Scientist: A proline sits in a loop between a helix and a strand on our target, a KANL3/Tex30 alpha/beta hydrolase-like domain-containing protein. The binder is an antibody Fv, numbered sequentially along each chain.

The target sequence is: MLAAGEAGLVDGLLLLSYPLHPPGRPSELRTAHLPKLTAPTVFAHGSRDPFGSLEEIEAARTLIAAPTSLVAVRGAGHDLFRVPRRAGADVAAEIVAAFLGLVG

The starting design is: VH: EVQLVESGGGLVQPGGSLRLSCEASEITLGNYWMNWVRQAPGKGLEWVSIIWSDGKIYYADSVKGRFTISRDNSKNTMYLQMNSLRAEDTAVYYCARSDNNFAFYFWGQGTLVTVSS VL: QSVLTQPPSVSAAPGQKVTISCSGSSSNSYLPNVSWYQQLPGTAPKLLIYDNSMRPSGIPDRFSGSKSGTSATLGITGLQTGDEADYYCGTWIFRINEFVFGGGTKLTVL

Predicted structure:
């Protein structure tokens, strides 16, 4: 799934659908590497994502010692670009705008 | 409930010095981004300084070289050392906790600094 | 001289809608993580909106935020007399490593 939380951009990180914990096991947090991040980081995350709620992502992002931003994609699950009645290109444009604003 | 309490304001002459304190409760101050924000009487908000959770420090250009932000994690307290004070530094000084999105979620009550001859 | 420009005042009757703009000095600049604050007379500011459009817990949904790449807008619907306050936008400016508030907007309800 290309929408998973993959890092790899110059001068910043964009985490798409970061898999914070296994579905149904919210106490098994995958946060160990977050305090080590030193670049501005954008989370793009669906409000219905079973790998972490928006509230859980809000708590996790505070572990990063660099600037962060959250793009909440209302109505999206783990696939950020499948939102009822909203074009995937519009979702992508919102995410890119947030990323350019944070690194810019 | 998170509380931030400023102290150390008062009347001081131009060229003088003053040290402000901000004591936090219900949070570990060193885990957050902490700010000083000031407001001159009848004027708008002016950001003064920040210390990031990792210890990075930035200042507004108007105070660089005169003000020093610091923290003492053992006392859960942030400080603003203000030197070479000027009349335009007269303001209520707030401490504020931000997160790493630069939003100020919690504010103290403020402490008044008056710089007057 | 403020990097962020707000109208100095706005007014509307109770129950009406109002918007408050916040613009950078360049029409093409991106504004990261715009936040909005309400300051009631004699009190410390209070966060209304963060990350451009997100509401912290306890802020009613009649307060809304939006952003284009060049400006941000605070919207308030169902105005109440208790909404009379000063409103500030703010953002971090990476080129200078400073946080900047807008000049503030005084909202009068009547």
């Amino acid at each position: 799934m290309l929408a998973a939380g993959e890092a790899g951009l110059v001068d910043g990180l964009l985490l798409l659908s970061y898999p914070l914990h296994p579905p149904g096991r919210p106490s098994e947090l995958r946060t160990a590497h977050l305090p080590k991040l030193t670049a501005p980081t954008v989370f793009a995350h669906g409000s219905r994502d079973p790998f972490g709620s928006l509230e859980e992502i809000e708590a996790a992002r505070t572990l990063i010692a660099a600037p962060t931003s959250l793009v909440a994609v209302r109505g999206a699950g783990h696939d950020l670009f499948r939102v009822p009645r909203r074009a995937g290109a519009d979702v992508a444009a919102e995410i890119v705008a947030a990323f350019l604003g944070l690194v810019g | 409930e998170v509380q931030l309490v400023e102290s150390g304001g008062g009347l001081v002459q131009p060229g003088g010095s003053l040290r402000l304190s901000c004591e936090a409760s219900e949070i570990t101050l060193g885990n957050y981004w902490m700010n000083w924000v000031r407001q001159a009487p009848g004027k708008g908000l002016e950001w003064v300084s920040i210390i990031w959770s990792d210890g990075k420090i930035y200042y507004a250009d108007s105070v660089k070289g005169r003000f020093t932000i610091s923290r003492d994690n053992s006392k859960n307290t942030m400080y603003l050392q203000m030197n070479s004070l000027r009349a335009e530094d007269t303001a209520v000084y707030y401490c504020a906790r931000s997160d790493n999105n630069f939003a100020f979620y919690f504010w103290g009550q403020g402490t008044l600094v008056t710089v007057s001859s | 001289q403020s990097v962020l420009t707000q109208p100095p005042s706005v007014s509307a009757a109770p129950g009406q809608k109002v918007t408050i703009s916040c613009s950078g000095s360049s029409s093409n600049s991106y504004l990261p993580n715009v936040s909005w604050y309400q300051q009631l007379p004699g009190t410390a500011p209070k966060l209304l909106i963060y990350d451009n459009s997100m509401r912290p817990s306890g802020i009613p949904d009649r307060f809304s935020g939006s952003k284009s790449g060049t400006s941000a807008t605070l919207g308030i619907t169902g105005l109440q007399t208790g909404d009379e306050a000063d409103y500030y936008c703010g953002t971090w400016i990476f080129r200078i490593n400073e946080f900047v508030f807008g000049g503030g907007t005084k909202l009068t309800v009547l």

How do they meet?

Colleague: All structures and binding outcomes here are computed, not measured. I'll label antibody residues heavy or light, so unlabelled ones are the target's. That proline, P67, lies against heavy W33, W52 and F102 and light F94. Heavy N100 and light N33 hydrogen-bond around the start of the following strand. Light Y50 and D51 face E58 and R61 on the preceding helix.

Scientist: Would ordering light M54L give me a better binder?

Colleague: Yes, a better one is predicted. This CDR-L2 side chain trades contact with A72 for L70, on the same strand, and light D51 settles against S69. A compact, branched leucine may fit that hydrophobic surface more snugly. This design becomes the parent.

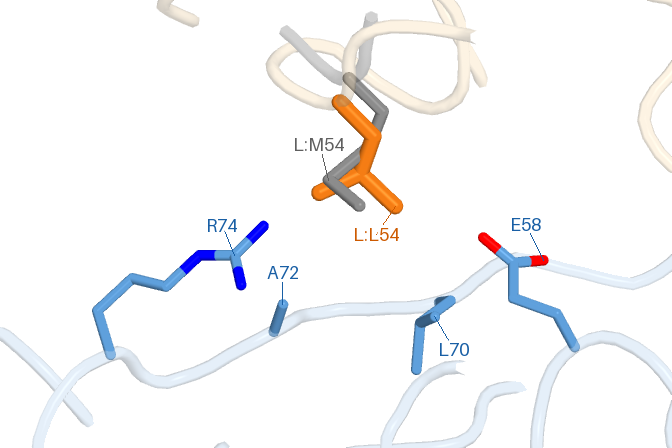
Light M54L near target L70 and A72, with the old side chain gray, the new one orange and target residues blue. Here and below, any dashes link polar atoms that lie close in one sampled model; the text goes by what most predictions agree on, which may be fewer bonds.

Scientist: Does light D51I undermine what the parent does well?

Colleague: Yes, severely: the prediction gives no reliable complex. The aspartate, also in CDR-L2, forms a salt bridge with R61 and a hydrogen bond to the L70 backbone. Isoleucine's side chain can make neither, which probably outweighs removing a negative charge near E58.

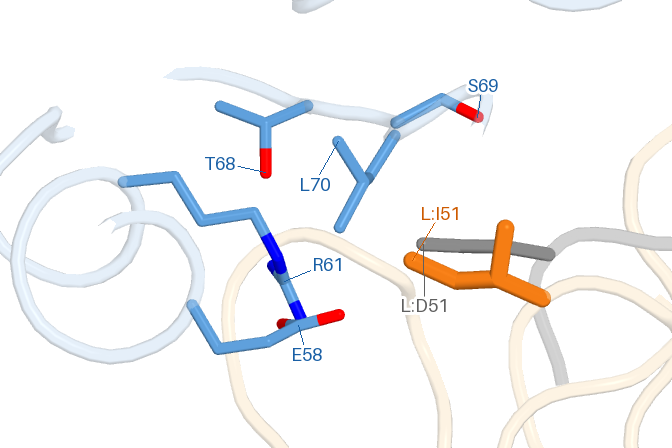
Light D51I with target E58, R61, S69 and L70.

Scientist: Does light S53Y + light L54M make the binder stickier?

Colleague: No, it is predicted to be much less sticky. The tyrosine reaches A72 and R74, where serine had no stable contact. But the restored methionine only grazes E55 and E58, giving up L70, while light Y50 loses E58 and light Y30 loses L100. The new contacts seem to come with a less favorable fit overall.

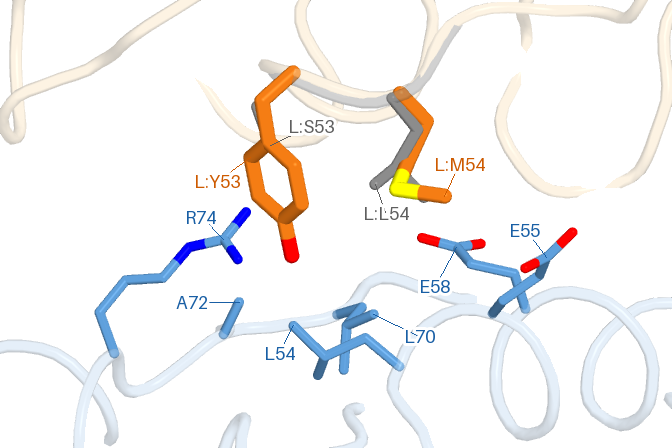
Light S53Y + light L54M near target E58, L70, A72 and R74, with the old binder laid onto the new pose.

Scientist: Would light N33R be a better design to order?

Colleague: No, it is predicted to be far worse, with no dependable binding pose. This CDR-L1 asparagine hydrogen-bonds to S69 and the T68 backbone. Arginine is probably too long for such close pairing, and it brings positive charge toward R61.

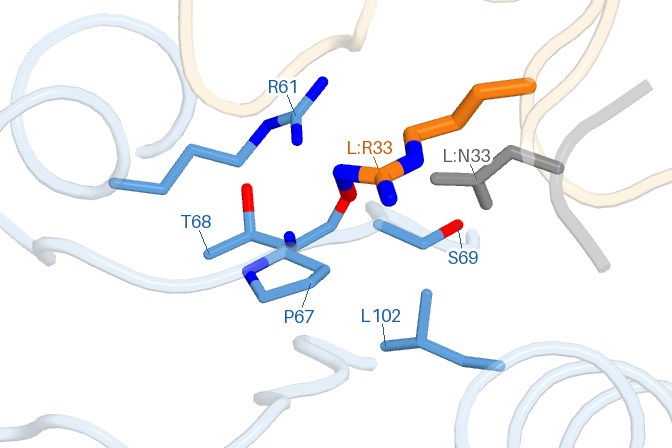
Light N33R with target R61, T68 and S69.

Scientist: Does heavy N101D undercut the parent?

Colleague: Yes, predicted binding is worse. Both asparagine and aspartate at this CDR-H3 position only brush R61 and T68. No salt bridge appears, and the contacts don't explain the loss.

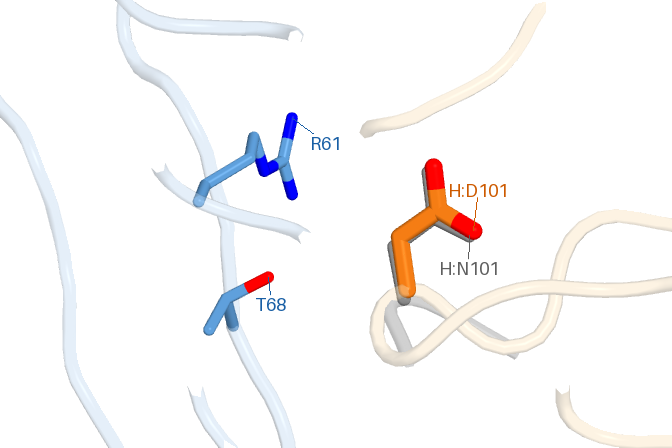
Heavy N101D beside target R61 and T68.

Scientist: Is the design stickier with light Y50V + light L54F?

Colleague: No, far less sticky in the prediction. Valine at this framework position loses tyrosine's hydrogen bond and most of its contact with E58. Phenylalanine keeps L70 and adds E58 and the target's own L54, while CDR-H3 gains contacts around R61. Those additions evidently don't compensate, though I can't divide the blame between the mutations.

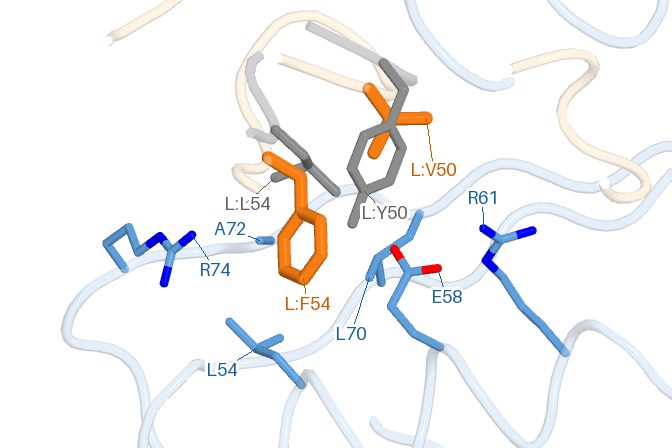
Light Y50V + light L54F near target L54, E58, R61 and L70.

Scientist: Would I get a better binder by ordering light P32Q?

Colleague: No, an equivalent one is expected. The CDR-L1 proline rests against G101 in the target's terminal helix. Glutamine keeps that, reaches A98 and L102, and hydrogen-bonds to S69. The cost of pinning down a flexible polar side chain may cancel the benefit. The parent stays.

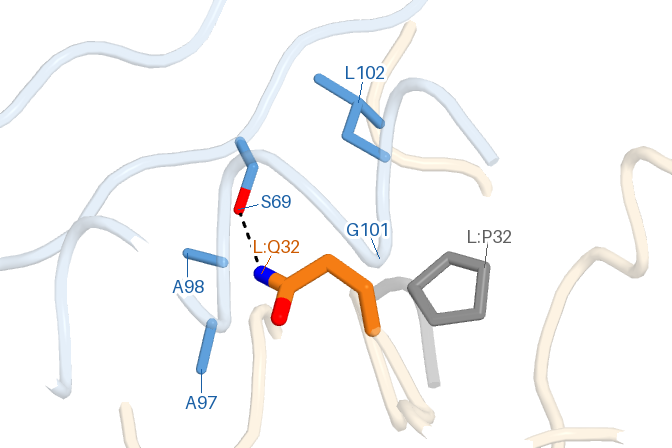
Light P32Q with target S69, A98, G101 and L102.

Scientist: Does heavy F102L + light Y50F undermine the parent's binding?

Colleague: Yes, badly, and no convincing complex is predicted. The pair removes an aromatic ring from P67 and the hydroxyl that bonds to E58. Either loss, or both, could be responsible.

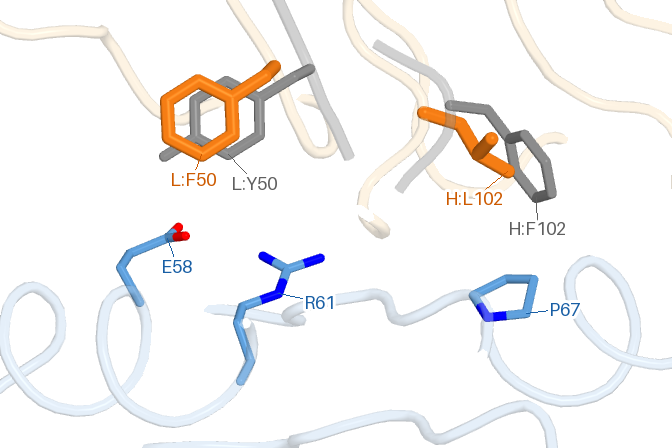
Heavy F102L + light Y50F near target E58, R61 and P67.

Scientist: Does heavy F102E make it stickier?

Colleague: No, predicted binding is far weaker, and the pose becomes uncertain. Proline rings stack well against aromatic faces, such as this CDR-H3 phenylalanine offers P67. Glutamate removes that face and would put a charge against a nonpolar surface.

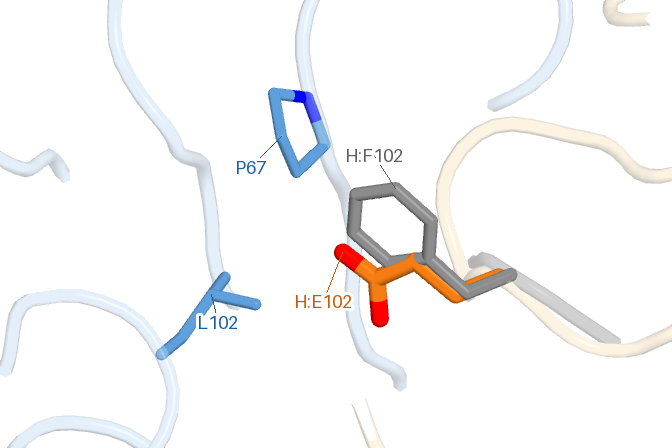
Heavy F102E near target P67 and L102, laid onto the earlier design's pose.

Scientist: Would ordering light Y30I improve on what I have?

Colleague: No, the prediction is about the same. In CDR-L1, tyrosine lies against A97 and L100, whereas isoleucine meets L100 and G101. That helix surface seems to accept either shape. We keep tyrosine.

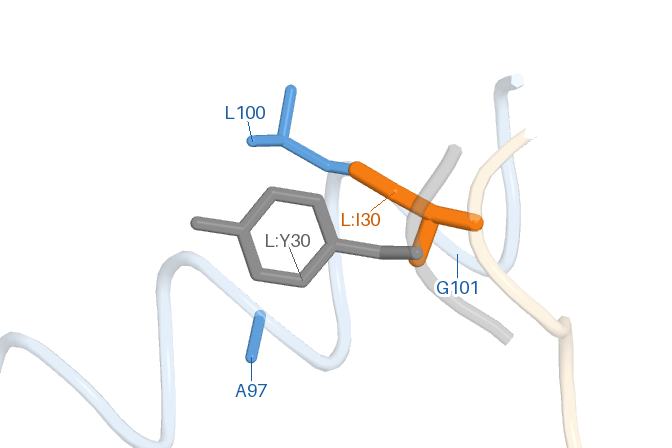
Light Y30I with target A97, L100 and G101.

Scientist: Does heavy N100D + light L31I erode the parent's strengths?

Colleague: Yes, the predicted loss is large, leaving no trustworthy pose. Heavy N100, in CDR-H3, hydrogen-bonds to T68 and the backbones of R61 and I64. Aspartate cannot donate side-chain hydrogen bonds to backbone carbonyls. Light L31 merely skims G101, so I suspect the heavy mutation, but it isn't tested alone.

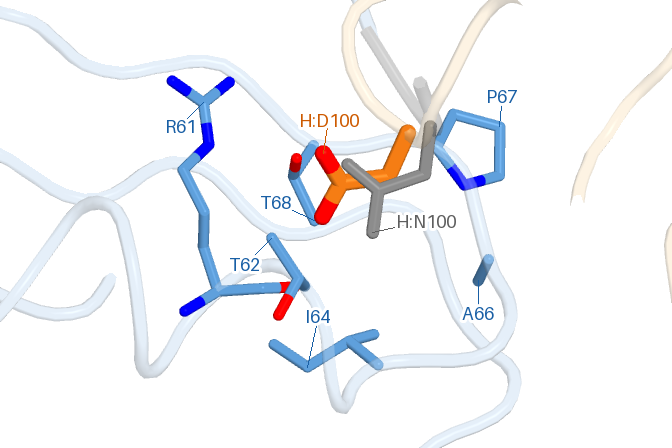
Heavy N100D with target R61, I64 and T68, laid onto the earlier design's pose.

Scientist: Is light D51G any stickier?

Colleague: No, it is expected to be much less sticky, without a credible pose. Glycine leaves no side chain to reach R61 or the L70 backbone. So isoleucine's bulk is unlikely to be the whole explanation for the earlier loss here.

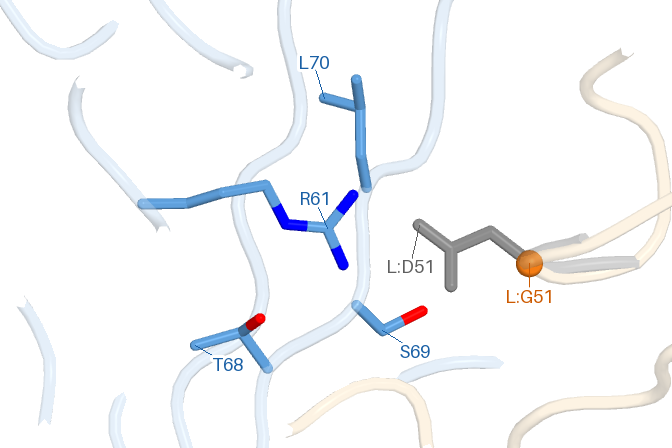
Light D51G near target R61, S69 and L70, laid onto the earlier design's pose.

Scientist: Would light D51N be a better order than the parent?

Colleague: No, far worse by prediction, and the complex is again unreliable. Asparagine has nearly aspartate's shape and can hydrogen-bond, but cannot form the salt bridge with R61. That points to the charge itself.

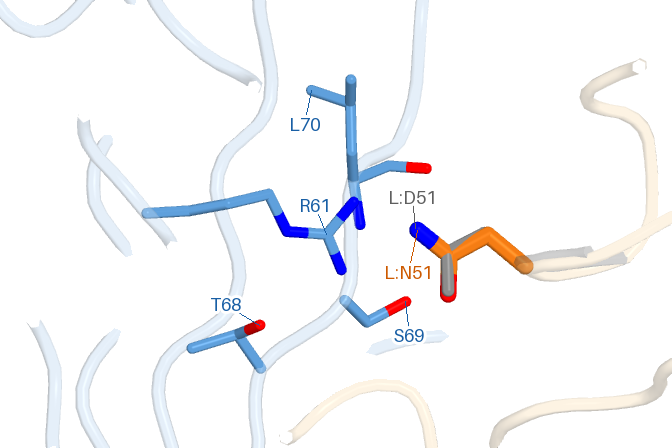
Light D51N near target R61, S69 and L70, laid onto the earlier design's pose.

Scientist: Does light Y50H + light F94V undermine the parent?

Colleague: No, it builds on it, with better predicted binding. Histidine gives up the E58 hydrogen bond and only brushes E58 and R61. In CDR-L3, valine leaves P67 and L102 for G104, at the chain's end. Light P32 gains L102, while light D51 loses its close contact with S69. Smaller side chains may let the antibody seat better, but neither mutation can take sole credit. Both go into the new parent.

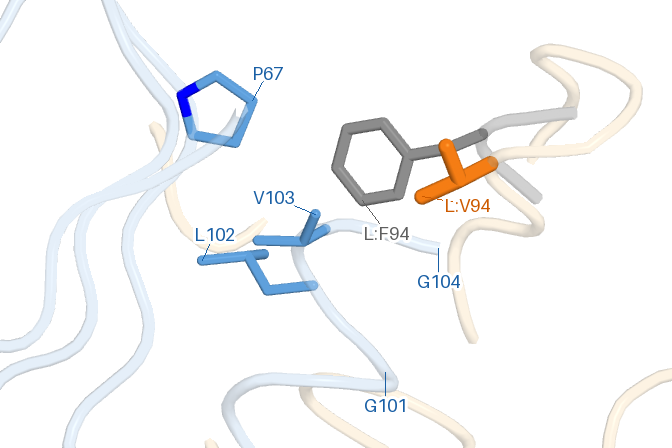
Light F94V with target P67, L102 and G104.

Scientist: Does light D51T + light V94G make that design stickier?

Colleague: No, much less sticky in the model. Threonine loses the R61 salt bridge and the L70 backbone bond, and glycine only skirts the target's end. Heavy N100 gains a hydrogen bond to R61, but light L54 slips from L70 to E58 and light Y30 loses L100. This fits the other losses of the aspartate, though glycine may contribute.

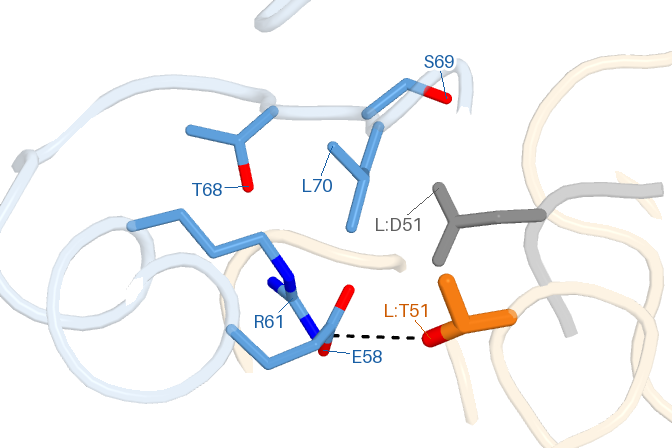
Light D51T with target E58, R61 and L70.

Scientist: Would ordering light Y30R + light L31V give me something better?

Colleague: No, an equivalent binder is predicted. Arginine drops A97 but keeps L100, plausibly through its hydrocarbon stem. Neither leucine nor valine at light 31 holds a lasting contact. This edge looks tolerant, and the parent is unchanged.

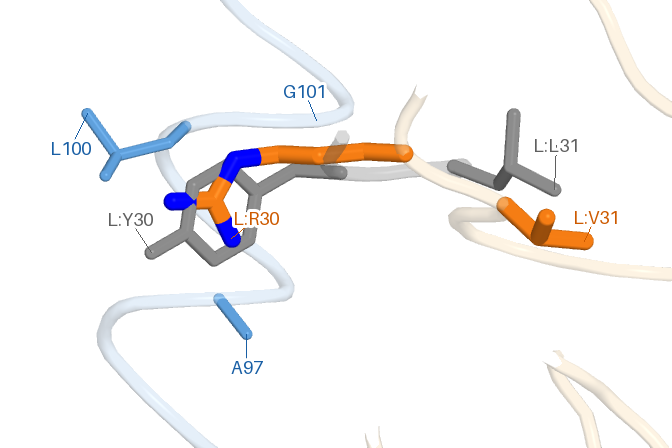
Light Y30R + light L31V near target A97, L100 and G101.

Scientist: Does light P32A detract from the parent?

Colleague: No, it adds to its predicted binding. Alanine has only faint contact with G101 and L102, which proline lay against, but light V94 now reaches V103. Since glutamine was neutral in an earlier parent, a small side chain may matter more than simply losing proline, perhaps letting CDR-L3 approach more closely. This becomes the parent.

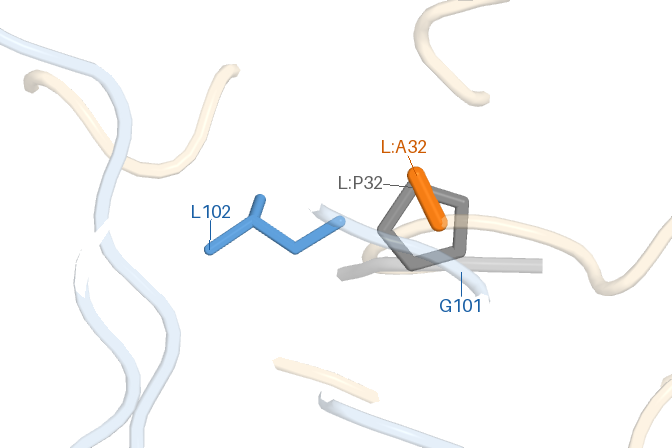
Light P32A beside target G101 and L102.

Scientist: Does heavy W52I + light D51E make it stickier?

Colleague: No, far less sticky is the prediction. In CDR-H2, isoleucine gives up tryptophan's contact with P67 and just grazes A65. Glutamate keeps the R61 salt bridge, still close to E58's like charge, but loses the L70 backbone bond. Light V94 also loses V103 and G104. Retaining the charge doesn't rescue this pair, although either mutation could cause the drop.

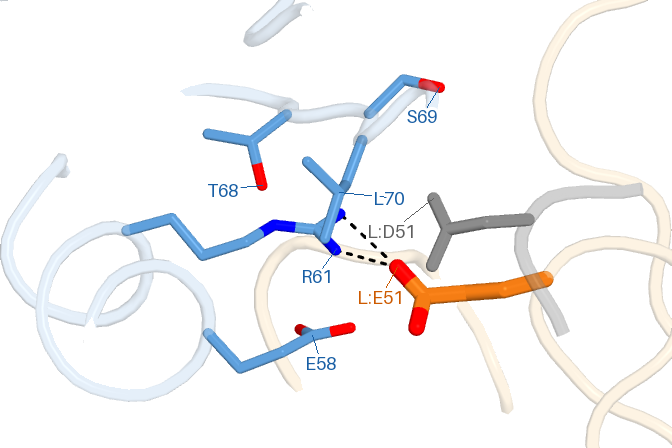
Light D51E with target E58, R61 and L70.

Scientist: Which design comes out best overall?

Colleague: The one with light Y50H + M54L + F94V + P32A and an unchanged heavy chain. It is predicted to bind far better than the start, with a confidently modelled interface.

Its sequence is: VH: EVQLVESGGGLVQPGGSLRLSCEASEITLGNYWMNWVRQAPGKGLEWVSIIWSDGKIYYADSVKGRFTISRDNSKNTMYLQMNSLRAEDTAVYYCARSDNNFAFYFWGQGTLVTVSS VL: QSVLTQPPSVSAAPGQKVTISCSGSSSNSYLANVSWYQQLPGTAPKLLIHDNSLRPSGIPDRFSGSKSGTSATLGITGLQTGDEADYYCGTWIVRINEFVFGGGTKLTVL

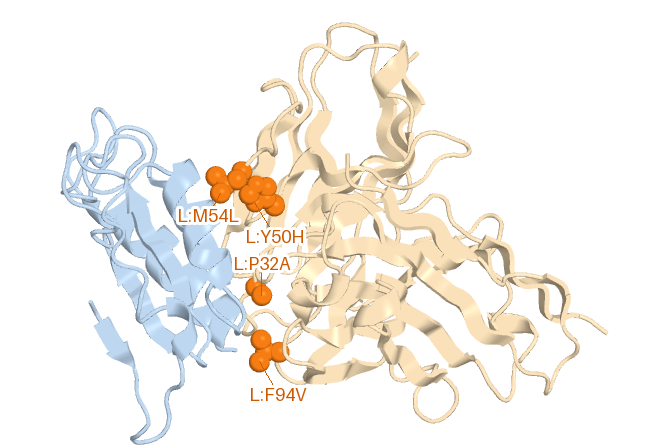
The final complex, with the target pale blue, the binder pale orange and side chains that differ from the start as orange spheres.

Scientist: So what does this target want from a binder?

Colleague: The predictions favor aromatic rings around P67, from heavy W33, W52 and F102, and short polar side chains along the neighboring backbone. That means asparagine at heavy 100 and light 33, and aspartate at light 51, reaching both R61 and the L70 backbone. The evidence is most direct for light D51, light N33 and heavy F102. Heavy W52 and N100 change only in pairs, and heavy W33 is untested.

Around that core, they favor leucine at light 54 against L70, alanine at light 32, and valine at light 94 against V103 and G104, together with histidine at light 50. Light 30 tolerates varied side chains that reach L100.

They argue against replacing light D51, putting a long charged side chain at light 33, or adding acids at heavy 101 or 102. Extra contacts from bulkier side chains are no guarantee of better predicted binding.